How does a binder grip a surface where greasy side chains and exposed backbone lie close to acidic and basic groups? It must cover the first, offer hydrogen bonds to the second and accommodate the charges, all at once. Our target is a fibronectin type-III domain-containing protein from Endopterygota, and our binder is a nanobody.

The target: MQNGPLPGPPTNVRVSEITATSVRLTWSYNEPEDLQYYVIQFKPKHANQAFSEISGIITMFYSVRNLSPYTEYEMYVIAVNNIGRGPPSAPAVVTTGETGTKS

The starting nanobody: QVQLQESGGGLVQAGGSLRLSCAASGRFFRIDAMGWFRQAPGTEREFVAAIRWSGGSTYYADSVKGRFTISIDKAKNTVYLQMNSLKPEDTAVYYCAAAIETSSGEPDQYWGQGTQVTVSS

Computed backbone of the complex, before any changes:
């Protein structure tokens, strides 16, 4: 059985369009061969809980919704190929807005 | 808002073929990519295949390479999955996924309701 390498971590993870309950992530990945999809893992930074997960993302952008207002989150992007999941990106740390959106 | 309509599932004997379809509809949207995932009871959702809309690049899980073919009809905003040489292990609910940008510029990914594929031995 031949095993290829796992994917490397996504890079340039950026957060934008921050509201009280959502953020938009964008990232880069430059080795698309055999890549299947991305996973986002996230949790409140100081919570003692498992990461929440969004899987099956077939683009390099995603709006993470249903977040708690005024809450600091750590978020990671993971690439998945035919061999498995690679290591997570550098963390993206973001605090959601307060209720009553202002822009 | 965008809706995905899947079709083509059913019961088939091992070695047989099925063709799944998934059409995207709605107003003021642009497709970036479409693909297929599947899930059998008690397992996690598994990637099957995906295709980039503008460049036509295709991606397949190793378990389906050589047996399944993904394709698109851009005029109908439709992705297809031709499944040949089906095995009992292919039994699952198959979900269409579509990465779509709306006119607001807010990208998102949409899922269909799923279509059952059952391969009997």

Numbering runs sequentially along each chain, without antibody conventions. All structures and binding effects here are computed, and none has been tested experimentally. Each variant is compared with the reference, the best design so far, and mutations are always in the binder.

We begin with A99R in CDR3, where alanine rests against target T59. Is predicted binding tighter, looser or the same? Much looser. The variant finds no reliable placement on the target, probably because a long, charged arginine cannot fit where a methyl group sat.

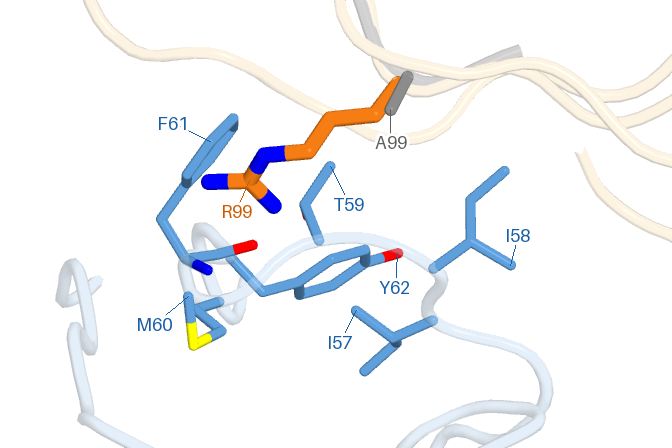
A99R laid onto the reference pose near target I58, T59 and F61, with the old side chain gray, the new one orange and target residues blue. Here and below, any dashes link polar atoms that lie close in one sampled model; some don't hold up in repeat predictions, and the text doesn't count them.

Now pair R52T with P107F. In CDR2, R52 hydrogen-bonds to the backbone of target I58, while P107 in CDR3 lies against target R24 and F61. Does the pair hurt predicted binding? Yes, severely, and the pose becomes uncertain. Threonine may be too short for that bond, or phenylalanine may disturb a loop that proline constrains; we cannot separate the two.

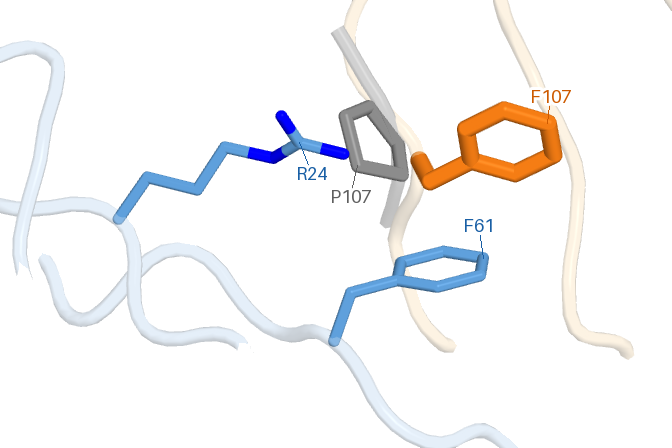
P107F laid onto the reference pose beside target R24 and F61.

E106 in CDR3 sits near a like charge, target E17. Should we expect E106Q to be a downgrade? No, a lateral move, and the reference stays. Glutamine hydrogen-bonds to E17 and touches target R24. Elsewhere, bonds form to target E33 and Q36, but binder D62 lets go of target N82, so gains and losses may cancel.

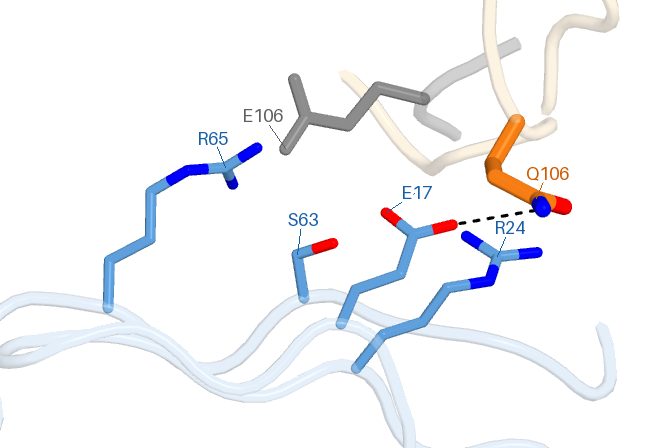
E106Q with target E17, R24, S63 and R65.

Take R52L alone, at the arginine that bonds to target I58's backbone. Is the modeled binder less sticky? Yes, plainly, and its placement is doubtful. Leucine's side chain cannot donate a hydrogen bond, which suggests that this position needs a polar tip with reach.

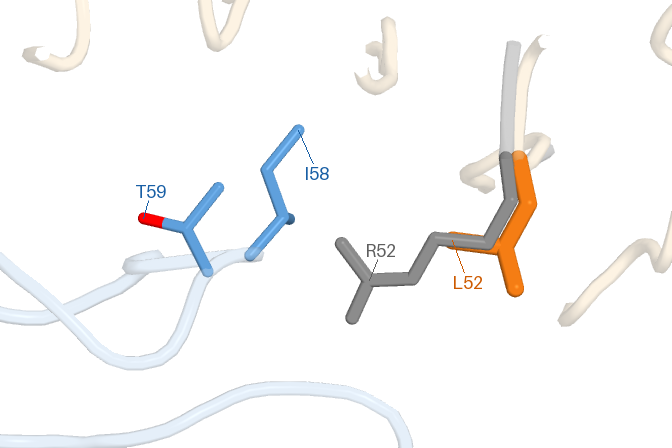
R52L beside target I58 and T59.

G35 in CDR1 grazes target I58, and D108 in CDR3 forms a salt bridge with target R65. With G35L and D108N together, would predicted binding stay the same? No, it falls steeply, with no dependable pose. Leucine may crowd I58, and asparagine gives up the charge, but either could be responsible.

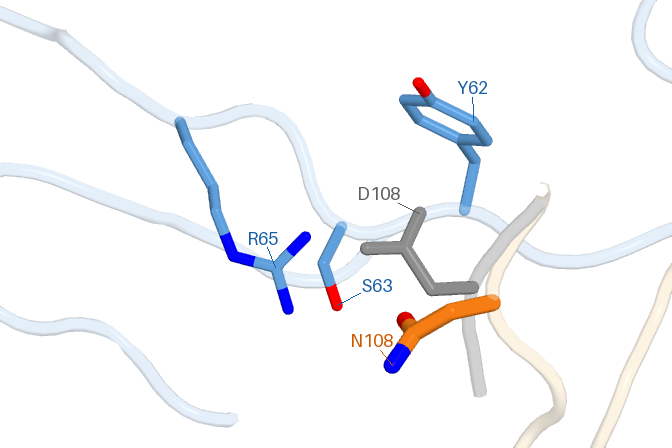
D108N laid onto the reference pose near target Y62, S63 and R65.

Y59 in CDR2 only brushes target P32 and L35. What is the prediction for Y59I: tighter, looser or the same? Tighter, and this becomes the reference. Isoleucine settles against target D34 and L35, where a compact, branched side chain plausibly fits better than the ring. Some CDR3 contacts also differ in this model.

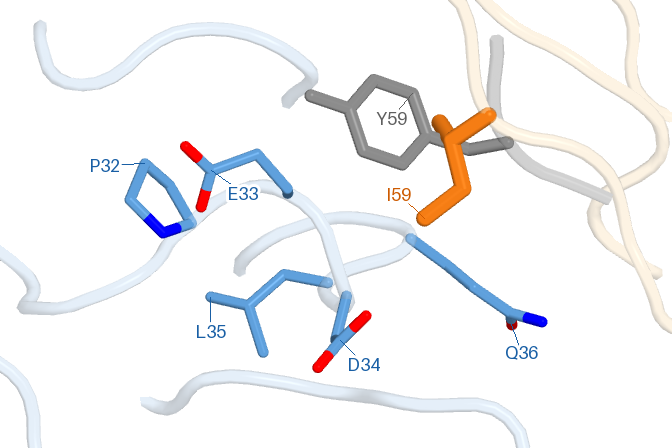
Y59I beside target residues P32 through Q36.

Consider A33W with I59L. A33 in CDR1 touches target I58, and I59 meets target D34 and L35. Does binding suffer in the model? Yes, greatly, and no clear pose emerges. Tryptophan's bulk is the natural suspect, though leucine's different branching is not tested alone.

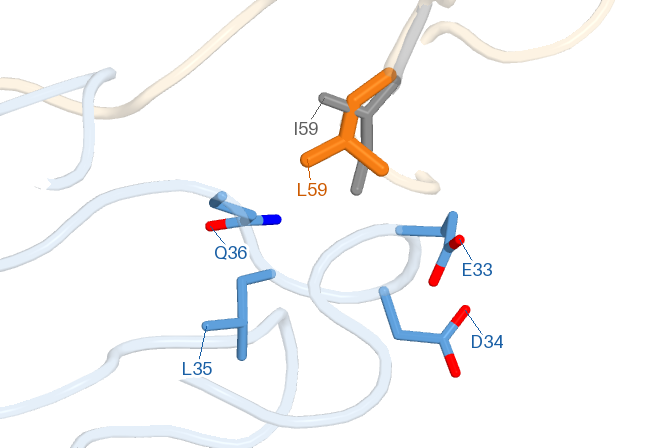
I59L laid onto the reference pose near target D34 and L35.

Next come G35D and E106R, where the glycine skims target I58 and the glutamate now skims target R65. Is this a predicted downgrade? Yes, a large one, with no trustworthy pose. Aspartate could bury a charge beside I58, while arginine could repel target R24 and R65.

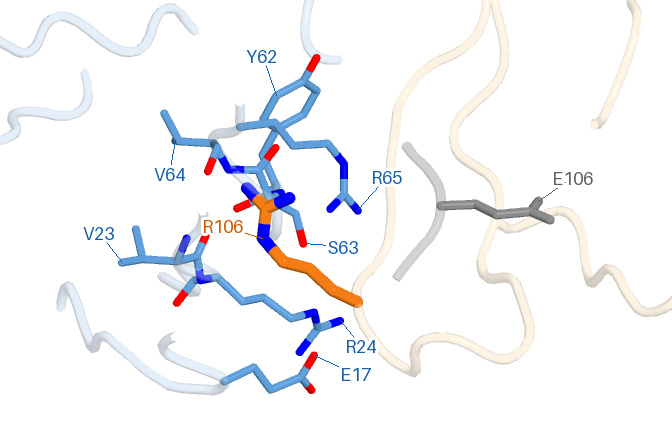
E106R laid onto the reference pose near target E17, R24 and R65.

In this reference, D108 lies along target F61, Y62 and S63, hydrogen-bonding to the backbone and side chain of S63. Should D108L make the binder less sticky? Yes, far less in the prediction. Leucine keeps only a glancing contact with F61, and binder R52 loses its bond to target I58. A polar group facing S63 seems to matter.

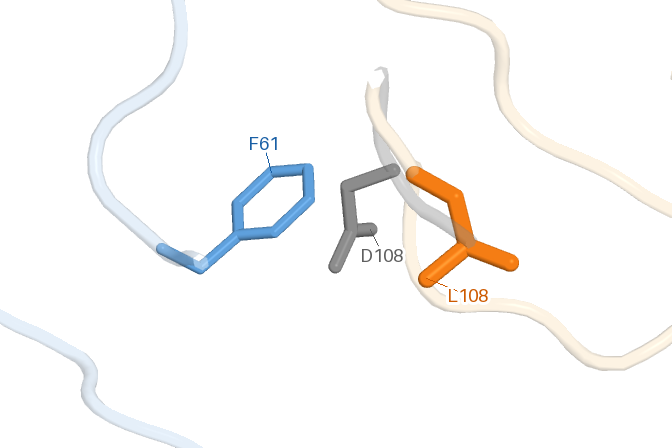
D108L beside target F61, with the old binder laid onto the new pose.

Within CDR3, E101 has no steady partner, while Q109 bonds to the backbone of target G56 and I58 and touches target Y62. Would E101N with Q109L leave predicted binding unchanged? No, it drops sharply and the pose is unresolved. Losing glutamine's amide is a plausible cause, although the pairing prevents a firm assignment.

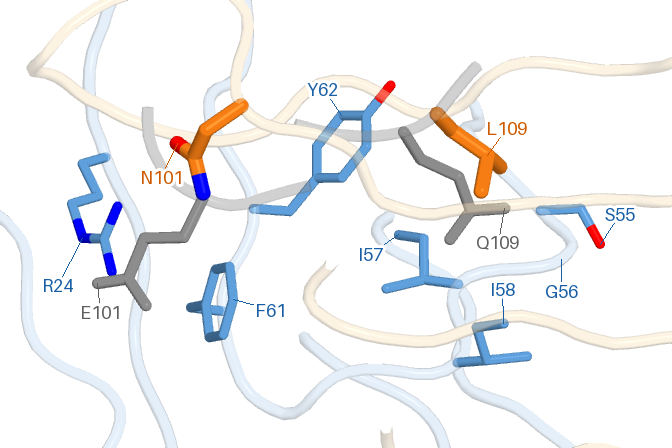
Q109L and E101N with target R24, G56, I58, F61 and Y62.

A99 now touches both target I58 and T59. What verdict does the model give A99W? Much looser, without a credible placement. Tryptophan is uncharged, so its resemblance to the arginine result points toward size as the problem.

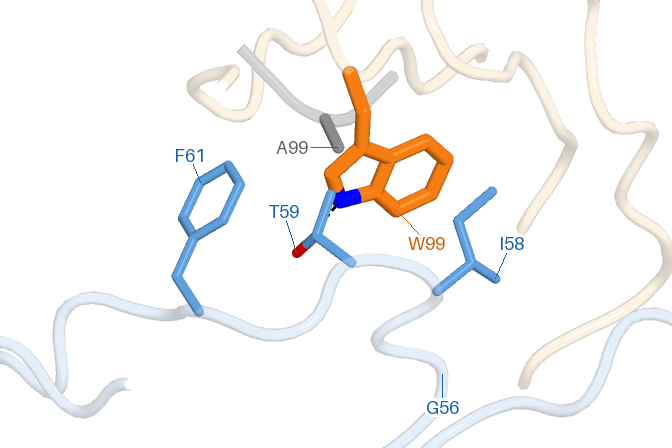
A99W near target G56, I58, T59 and F61.

Return to A99R, this time with I59 in the binder and the alanine against target I58 and T59. Does it hurt predicted binding here? Yes, badly, and again the pose is uncertain. The CDR2 mutation apparently makes no extra room at position 99.

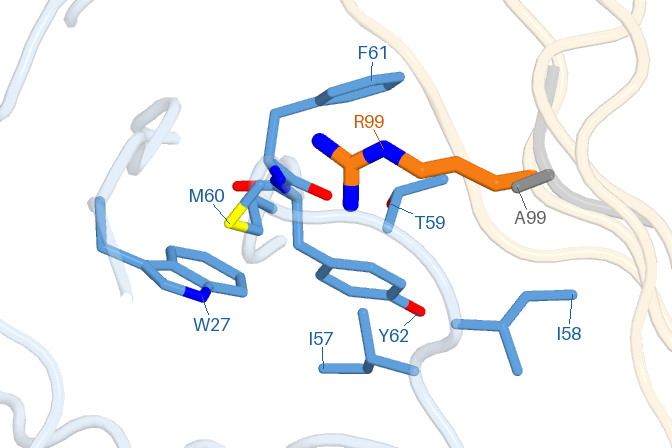
A99R laid onto the reference pose near target residues I57 through Y62.

Q109V alone alters the glutamine that meets target G56, I58 and Y62. Should we expect a downgrade? Yes, a severe one is predicted, with no settled pose. Valine, like leucine, lacks an amide, supporting the inference that this stretch of target backbone needs a hydrogen-bonding partner.

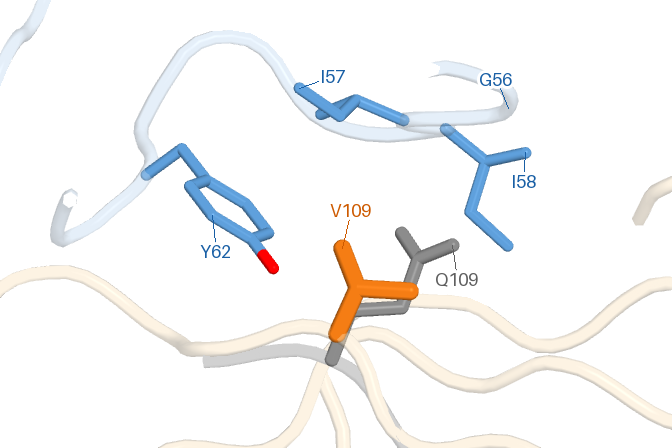
Q109V laid onto the reference pose beside target G56, I57, I58 and Y62.

Now combine S57R with A99G. S57 in CDR2 makes no lasting contact, and A99 leans on target I58 and T59. Is the modeled binder less sticky? No, stickier, and both mutations enter the reference. Arginine just reaches target E31, and glycine touches I58 and T59 only lightly. Salt bridges appear from binder R52 to E31 and from binder D108 to target R24, and binder S104 bonds to target E17. Positive charge near an acidic patch may help, as may extra room, but neither mutation earns the credit alone.

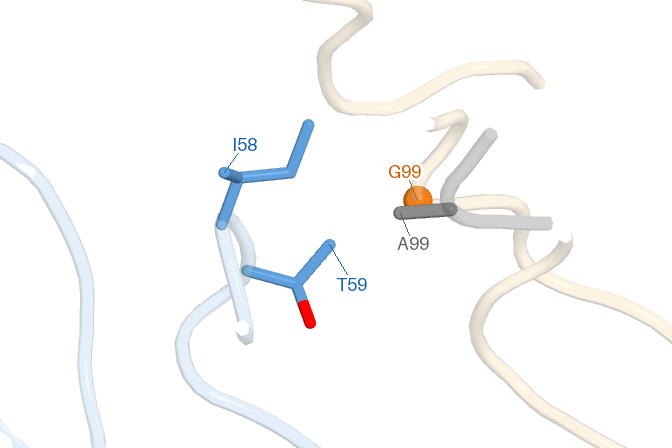
A99G beside target I58 and T59.

D108 now pairs with target R24, touches target F61 and Y62, and bonds to target S63. If D108T were the only difference, would predicted binding remain the same? No, it increases, and we carry it forward. Threonine lies against F61 and S63 and keeps the bond to S63's backbone, while binder E106 gains a backbone bond to S63. The salt bridges of binder residues 108 and 52 disappear, as does binder S104's bond to target E17. Recalling leucine, we can infer that a small polar group matters more here than charge.

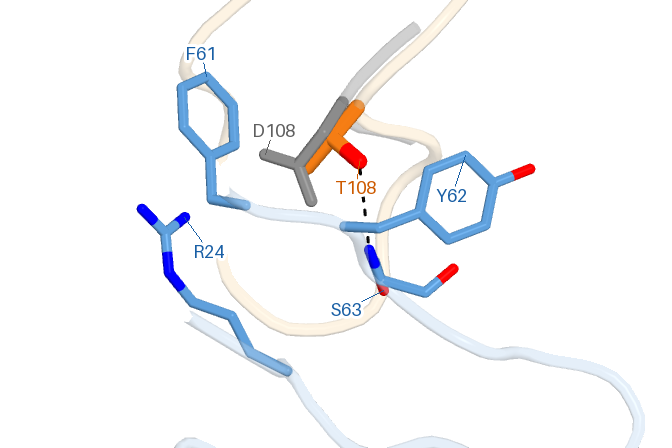
D108T with target R24, F61, Y62 and S63.

G35 lightly touches target I58, and S104 in CDR3 rests on target E17. Is G35S with S104A predicted to be tighter, looser or the same? Much looser. Serine presses on I58 and alanine loses E17, while other CDR3 contacts with target R24, S63 and R65 vanish. Crowding at position 35 would fit every variant tried there, but each carries a second mutation.

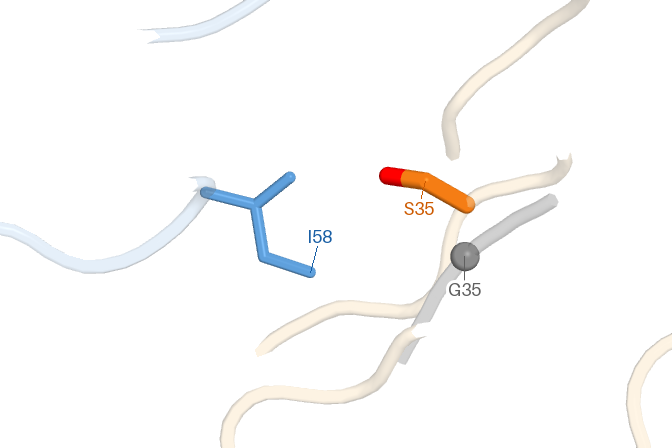
G35S beside target I58.

A33 sits against target I58. Does A33V harm predicted binding? Yes, greatly. Valine still touches I58, but binder D32 loses target T59, and binder E101 loses target R24 and F61. Binder E106 picks up R24 but comes close to the like charge of target E17. Even modest added bulk seems to displace the neighboring loops.

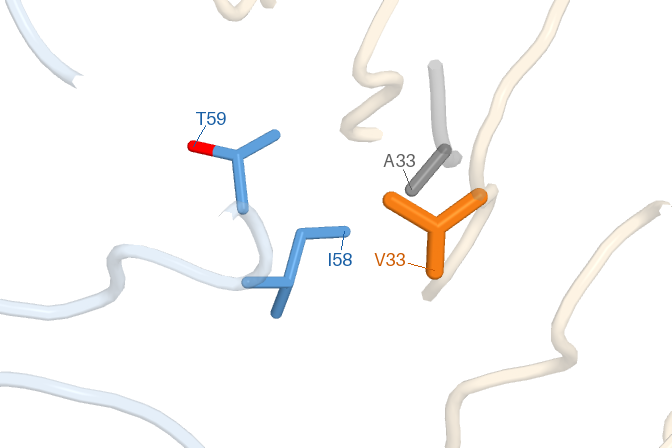
A33V beside target I58 and T59.

The best design overall carries S57R, Y59I, A99G and D108T. It is predicted to bind far better than the start, and its modeled interface is confident.

Its sequence: QVQLQESGGGLVQAGGSLRLSCAASGRFFRIDAMGWFRQAPGTEREFVAAIRWSGGRTIYADSVKGRFTISIDKAKNTVYLQMNSLKPEDTAVYYCAAGIETSSGEPTQYWGQGTQVTVSS

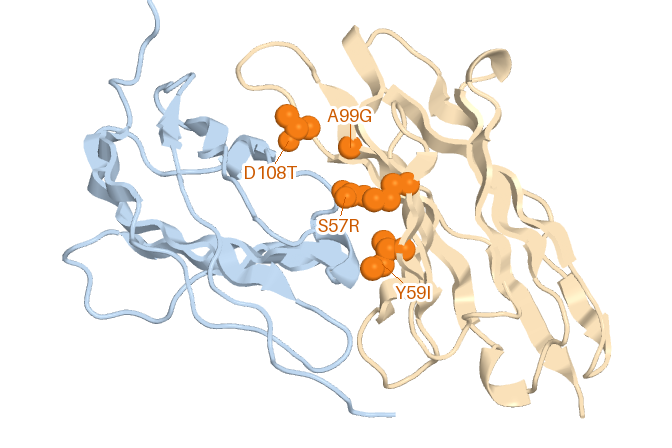
The final complex, with the target pale blue, the binder pale orange and side chains that differ from the start as orange spheres.

So what does this target want? The predictions favor a close fit around target I58 and T59, with small binder residues at 33 and 99, and probably glycine at 35. They favor hydrogen bonds to the target backbone, supplied by binder R52 at I58, Q109 at G56 and I58, and T108 at S63.

Framework residues F37, F47 and W111, never varied, provide aromatic cover across target Q36, Y37, G56 and I58. Toward the edges, the best model places binder I59 against target D34, binder R57 against target P32 and E33, and binder E101 in a salt bridge with target R24.

The predictions argue against added bulk at binder positions 33 and 99, and against purely greasy side chains at 52, 108 and 109. On this surface they favor leaving room for the target's isoleucine and giving its exposed backbone polar partners.